The binder covered a mixed surface on the protein component of ribonuclease P from Gammaproteobacteria: an exposed strand edge, a hydrophobic patch between that strand and a helix, and a rim of lysines and arginines.

Target sequence: MSAQDFGFPDLYRLRTPADYKNVFTDPVKSTDKFFTVLAISSSLPHPRLGLAIAKKAIRKAVARNRIKRAVRESFRLQRQQIVNIDIVVLARGDAANADAHILRKSLERHWLKLVDRCDSCS

Starting minibinder, 84 residues: QSLKKKLKNLSSKEQKQLLQEKAEKAYDYFEYSAKNNDNSPFDFDDDDDDDFSPEKRVTIFFYFLKGAVENGDVDILDYFFDAV

The two are predicted to dock like this:
């Protein structure tokens, strides 16, 4: 696996309003204290990521950016295990105060749970 | 949360009507805020992406609200209603 596979974000991102619409139509959902994660099966041989963070839930831009980076990093490192789903992550307020290690473990559980649930649709 | 309390004693039809009314108000606020103030109530995955215009953000938010209302996902709607 090359370093370029980890640094190619456009291929692995939800880009268009239609990409997001497909996830929102009838998603499977996984929720914990830190995140609500929505996913749907896809025909692509790799996953894609979108995210949204309500500014009222996490008011400081520094905190929102930290959480975005934690989500992107966890997703990037787990792409080989997350296949054939499109994902949208919503960060909840408690994520602002959690250590990066705790956020990473939460996200890893979400990724695996959603892959299992979406596989049951094929 | 607050939306779940408001829905507790409503019929299924009344719940959908209330969710639709709330969604329309949230959409109007979001559209105004994003287009006129260049200040979205949400951060998206768009930090370095010039392709995320105000119109694109509003369209994505519209699809999100529409899907959540159709699915009856009160937790998702509550997240967005409290954010606007």
């Amino acid at each position: 696996m090359s370093a370029q596979d980890f640094g190619f974000p456009d291929l692995y991102r939800l880009r268009t309003p239609a990409d997001y619409k497909n996830v929102f139509t009838d998603p499977v959902k996984s929720t914990d204290k830190f995140f609500t994660v929505l996913a749907i099966s896809s025909s692509l041989p790799h996953p894609r990521l979108g995210l949204a963070i309500a500014k009222k839930a996490i008011r400081k831009a520094v905190a929102r950016n930290r959480i975005k980076r934690a989500v992107r990093e966890s997703f990037r490192l787990q792409r080989q295990q997350i296949v054939n789903i499109d994902i949208v992550v919503l960060a909840r307020g408690d994520a602002a105060n959690a250590d990066a290690h705790i956020l990473r473990k939460s996200l890893e559980r979400h990724w695996l749970k959603l892959v299992d649930r979406c596989d049951s649709c094929s | 949360q607050s939306l779940k309390k408001k829905l507790k004693n409503l019929s299924s039809k009344e719940q959908k009507q209330l969710l639709q009314e709330k969604a329309e108000k949230a959409y109007d606020y979001f559209e105004y805020s994003a287009k006129n103030n260049d200040n979205s109530p949400f951060d998206f995955d768009d930090d370095d992406d010039d392709d995320f215009s105000p119109e694109k953000r509003v369209t994505i938010f519209f699809y999100f609200l529409k899907g959540a209302v159709e699915n009856g996902d009160v937790d998702i709607l509550d997240y967005f209603f409290d954010a606007v």

All structures and outcomes here came from computed predictions, not from measurements.

At the start, the binder's short strand paired with the target's at I53, its aspartates faced the basic rim, and its third and fourth helices covered target P17, Y20, F24 and L90. Mutated residues below always belong to the binder, and their contact partners to the target.

The first design combined D45I and K56F. On the strand, D45 had formed salt bridges with R13 and R72, while K56, in the third helix, had touched P17 and hydrogen-bonded to the R15 backbone. The variant was predicted to perform worse than the start. I45 lay against A52, and F56 against T16, P17 and Y20, but this packing apparently did not repay the lost polar contacts.

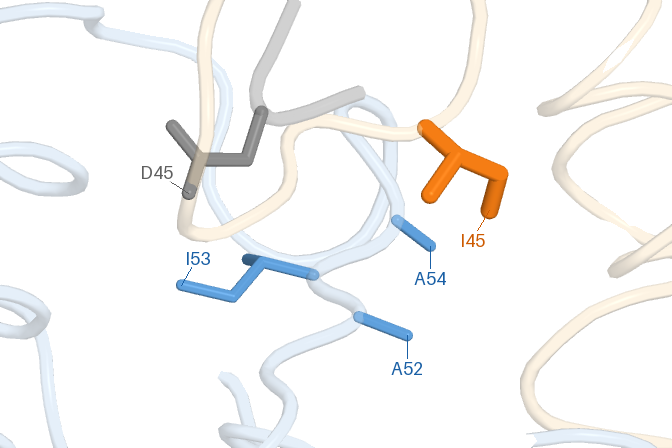
D45I near target A52, I53 and A54, with the old binder laid onto the new pose, the old side chain gray, the new one orange and target residues blue. In every panel, a dashed line is a polar contact in that particular model; the text counts only contacts that most of the models share.

Next came K25Y, at a second-helix position without steady target contact, and Y63E, replacing a third-helix ring that rested on P17 and K21. The computed result was a loss in binding relative to the start. E63 kept only K21, suggesting that a carboxylate was a poor cover for the proline.

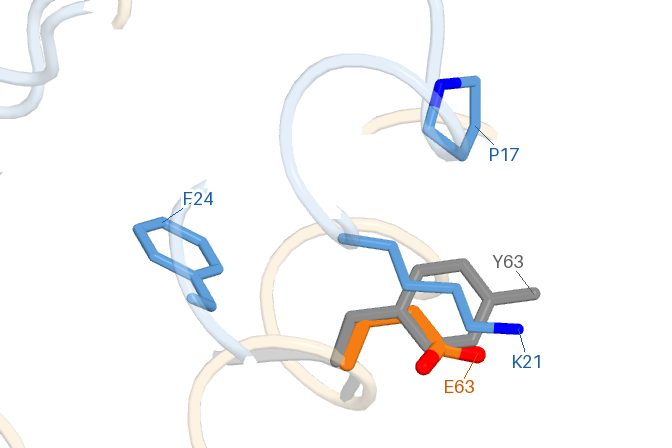
Y63E beside target P17, K21 and F24.

F44L changed a strand residue touching A52, and T59E a third-helix residue touching P17. Predicted binding increased, and this became the best design so far. Both new side chains kept those partners, while binder F42 and Y79 gained contacts with A52. Either a resettled strand or extra negative charge near a basic target could have helped.

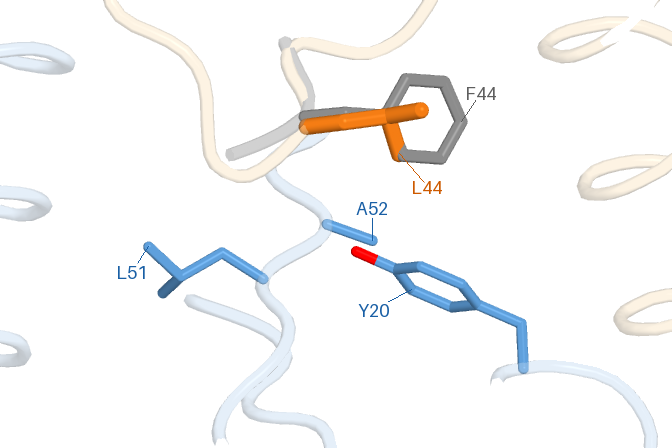
F44L with target Y20, L51 and A52.

On that background, Y63F removed the hydroxyl from the ring over P17 and K21, and G67S added a side chain where the helix grazed F24. With both introduced, modelled binding loosened. S67 hydrogen-bonded to the F24 backbone, but binder N71 lost its own bond there and F63 left P17, probably an unfavorable trade.

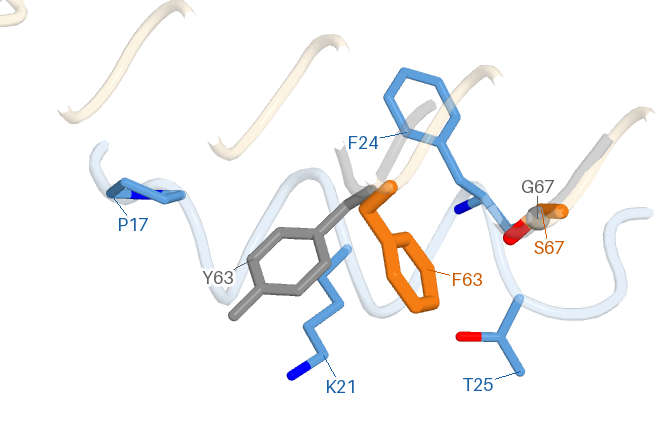
Y63F and G67S opposite target P17, K21, F24 and T25.

F42N replaced the strand phenylalanine lying across A52, I53 and A54, and D46E lengthened a loop residue whose backbone bonded to K68 and R72. Given these mutations, binding was expected to diminish. N42 made no lasting contact, and the pose shifted so that binder D45 replaced D43 opposite I53. The ring may have helped hold the strand in register.

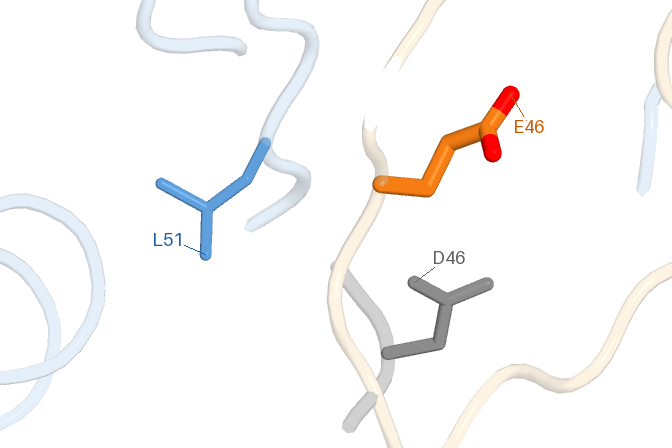
D46E near target L51, with the old binder laid onto the new pose.

I60Y enlarged a third-helix residue seated on P17 and Y20. Its companion, Y79L, removed a fourth-helix tyrosine that touched L90 and hydrogen-bonded to the backbones of A52, A54 and A91. The predicted outcome for target engagement was a large loss. No reliable pose emerged, so crowding at 60 and lost anchoring at 79 remained guesses.

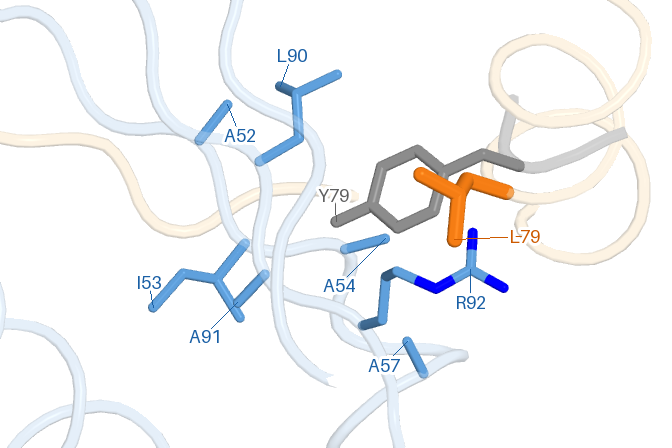
Y79L with target A52, A54, L90 and A91.

Y63M and G67P revisited the ring on P17 and K21 and the glycine near F24. This variant performed far worse in the prediction than the best design so far. M63 held only K21, and although P67 touched F24 and T25, binder N71 lost its bond to F24. Proline, lacking an amide hydrogen, probably strained the helix.

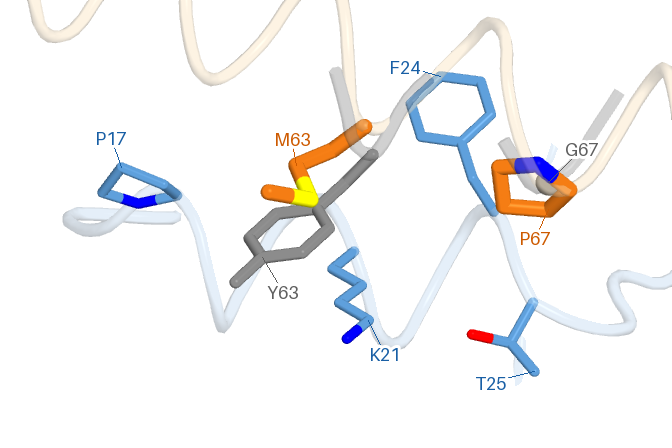
Y63M and G67P beside target P17, K21, F24 and T25.

F42M altered the ring spanning A52 to A54, while D73V replaced a loop aspartate paired with K29. The result was a large loss in computed binding. Both replacements only brushed their partners, so the design likely suffered from giving up strand packing and a salt bridge together.

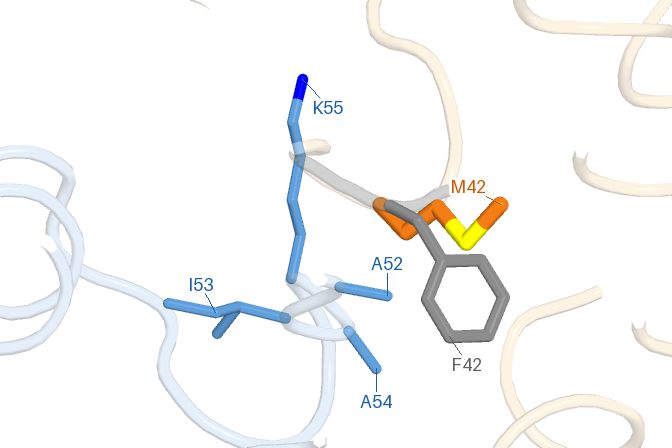
F42M along target A52, I53, A54 and K55.

F42Q changed the same ring, now alongside I60L at the contact with P17 and Y20. Predicted binding fell sharply. L60 retained both partners, whereas Q42 scarcely reached the target strand. That pointed toward the missing phenylalanine, although leucine's different branching could also have mattered.

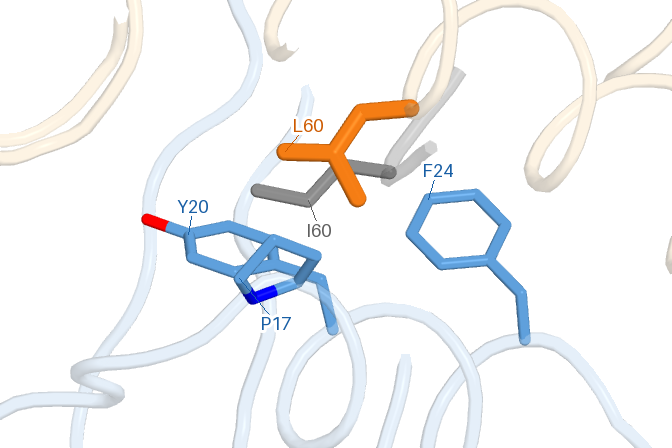
I60L against target P17, Y20 and F24.

L44F restored the original residue at the A52 contact, and Y79F removed the hydroxyl from the tyrosine bonded to the target backbone. With this pair, modelled binding was looser. F44 still touched A52, but F79 lost the hydrogen bonds and most of its packing, making the hydroxyl the likelier explanation.

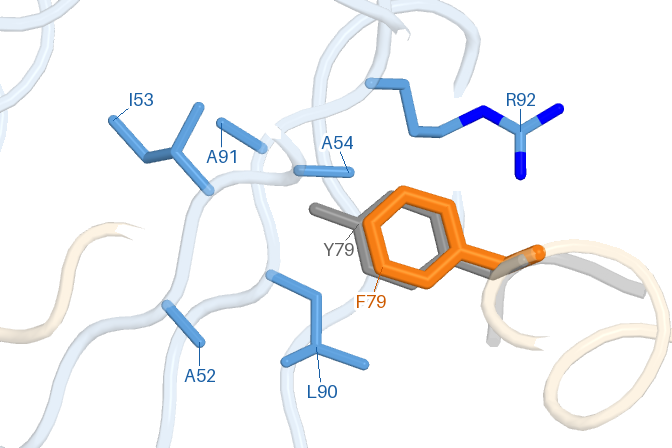
Y79F among target A52, A54, L90 and A91.

D73A and D75P removed two acids near K29, the first salt-bridged to it and the second, in the fourth helix, just within reach. Binding was expected to be greatly diminished. Neither replacement held a contact, and binder I76 also lost K29. The missing charges plausibly hurt, perhaps compounded by proline's constraint on the backbone.

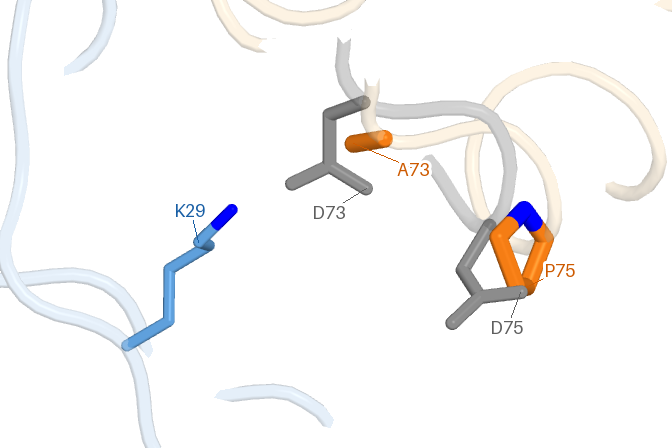
D73A and D75P near target K29.

D45M replaced the aspartate bridging R13 and R72, and D46W its neighbor, whose backbone bonded to K68 and R72. Predicted engagement was essentially unchanged, and neither mutation was kept. M45 packed against L49, L51, K68, V71 and R72 and paired with the L51 backbone, while W46 met F8, R13 and R72. Broad nonpolar packing seemed able to offset the lost salt bridges.

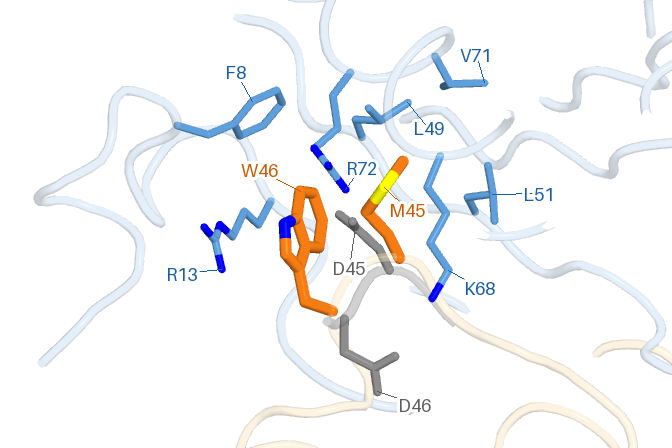
D45M and D46W with target F8, R13, L49, L51, K68, V71 and R72.

D43E lengthened the strand acid that paired with the I53 backbone and bridged K55, R64 and K68. F64M replaced a third-helix ring on F24 and L90. The variant was predicted to perform better and became the best design so far. E43 kept the backbone pairing and the bridges to R64 and K68, and M64 settled against F24 and A52. Longer reach or a more adaptable hydrophobic side chain may have helped, but the two were not tested separately.

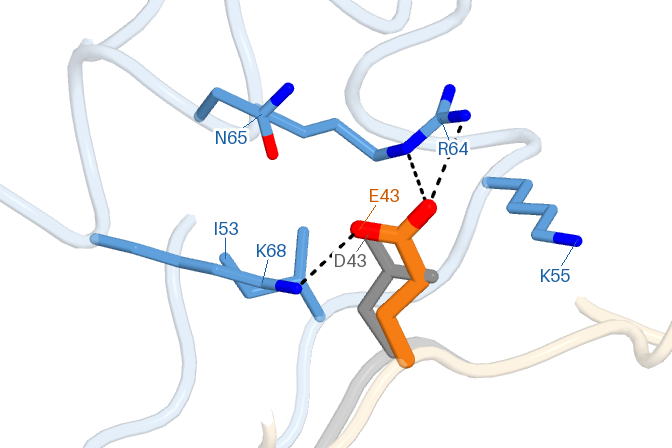
D43E among target I53, K55, R64 and K68.

From there, G67N changed the glycine beside F24, and I76K a fourth-helix residue nestled against T36, L38 and L90. The computed result was a large loss in binding. N67 took over the backbone bonds to F24 and T25 from binder N71, and K76 found no steady partner. A charge probably suited that largely nonpolar patch poorly.

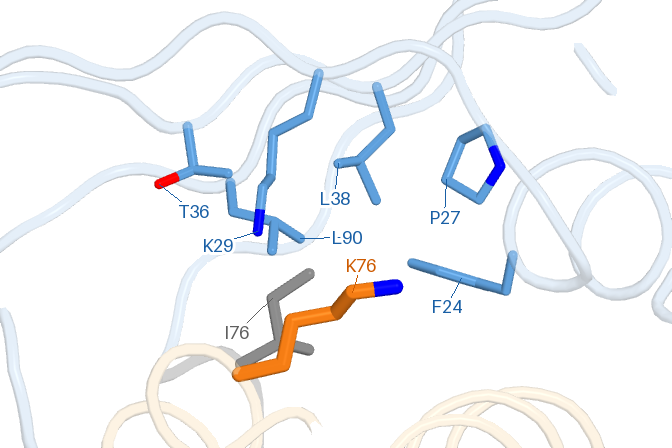
I76K with target K29, T36, L38 and L90.

L44F was tried again at the A52 contact, with K66E at a third-helix position that had no steady partner. Predicted binding increased, and both were carried forward. F44 stayed on A52, E66 just reached K21, and binder K56 regained its bond to the R15 backbone. These contacts explained little, though the charge reversal may have suited the basic surface.

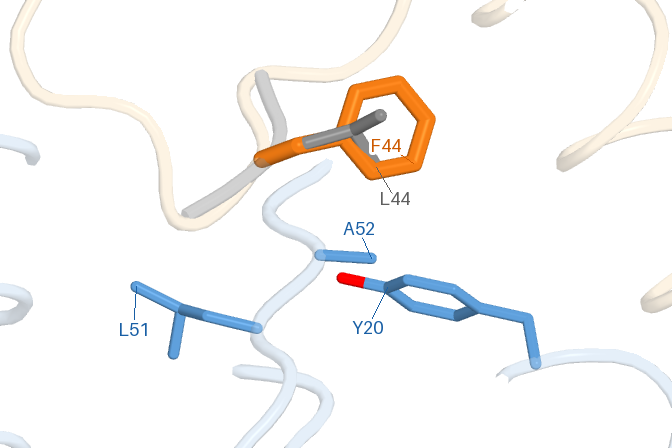
L44F beside target Y20, L51 and A52.

K56H changed the lysine touching P17 and the R15 backbone, and Y63G removed the ring over P17 and K21. With these introduced, modelled binding loosened. H56 kept the backbone bond and binder E66 gained a salt bridge to K21, but both mutated positions lost their packing on P17, which likely cost more.

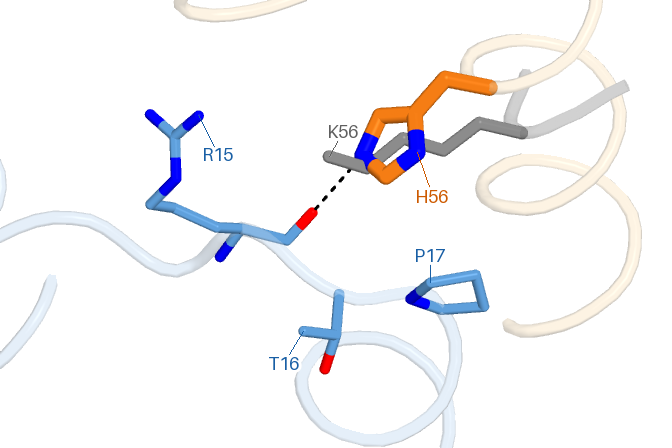
K56H near target R15, T16 and P17.

A23K altered a second-helix residue without steady target contact, while D45E lengthened the aspartate paired with the L51 backbone and bridged to R72. Expected binding was greatly diminished. K23 remained unengaged, and E45 kept its partners and added a bridge to R13. Binder D47 lost R72 and M64 lost A52, but the contacts did not readily explain so large a drop.

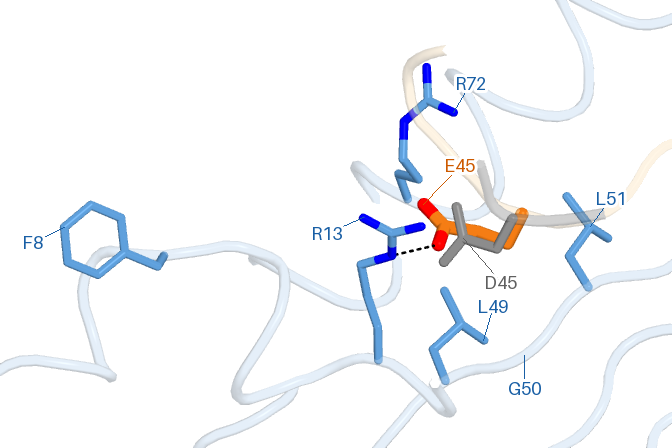
D45E with target R13, L51 and R72.

The best design overall carried D43E, T59E, F64M and K66E, with position 44 returned to phenylalanine. It had a confidently modelled interface and was predicted to bind far better than the start.

Final sequence: QSLKKKLKNLSSKEQKQLLQEKAEKAYDYFEYSAKNNDNSPFEFDDDDDDDFSPEKRVEIFFYMLEGAVENGDVDILDYFFDAV

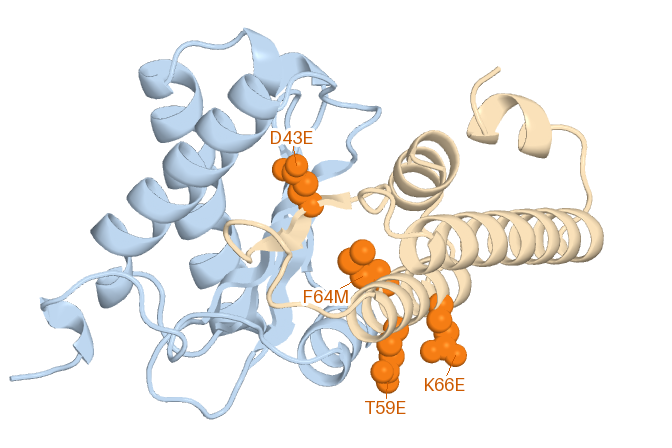
The final complex, with the target pale blue, the binder pale orange and side chains that differ from the start as orange spheres.

Because mutations came in pairs, preferences at single positions remained inferences. The predictions favored a binder strand paired with target L51 and I53, with phenylalanine at 42, phenylalanine or leucine at 44, and acids facing the basic rim: glutamate at 43 and aspartate at 45, although M45 with W46 did about as well as the aspartates there. Along the binder's third helix, they favored I60 and Y63 over target P17, methionine at 64 against target F24, and glycine at 67, with glutamates at 59 and 66. Farther along, they favored D73 beside target K29, nonpolar I76 on the target's sheet, and Y79 with its hydroxyl bonded to the target backbone. They disfavored designs that replaced the aromatics at 42, 63 or 79, enlarged 67, neutralized 73 or put a lysine at 76.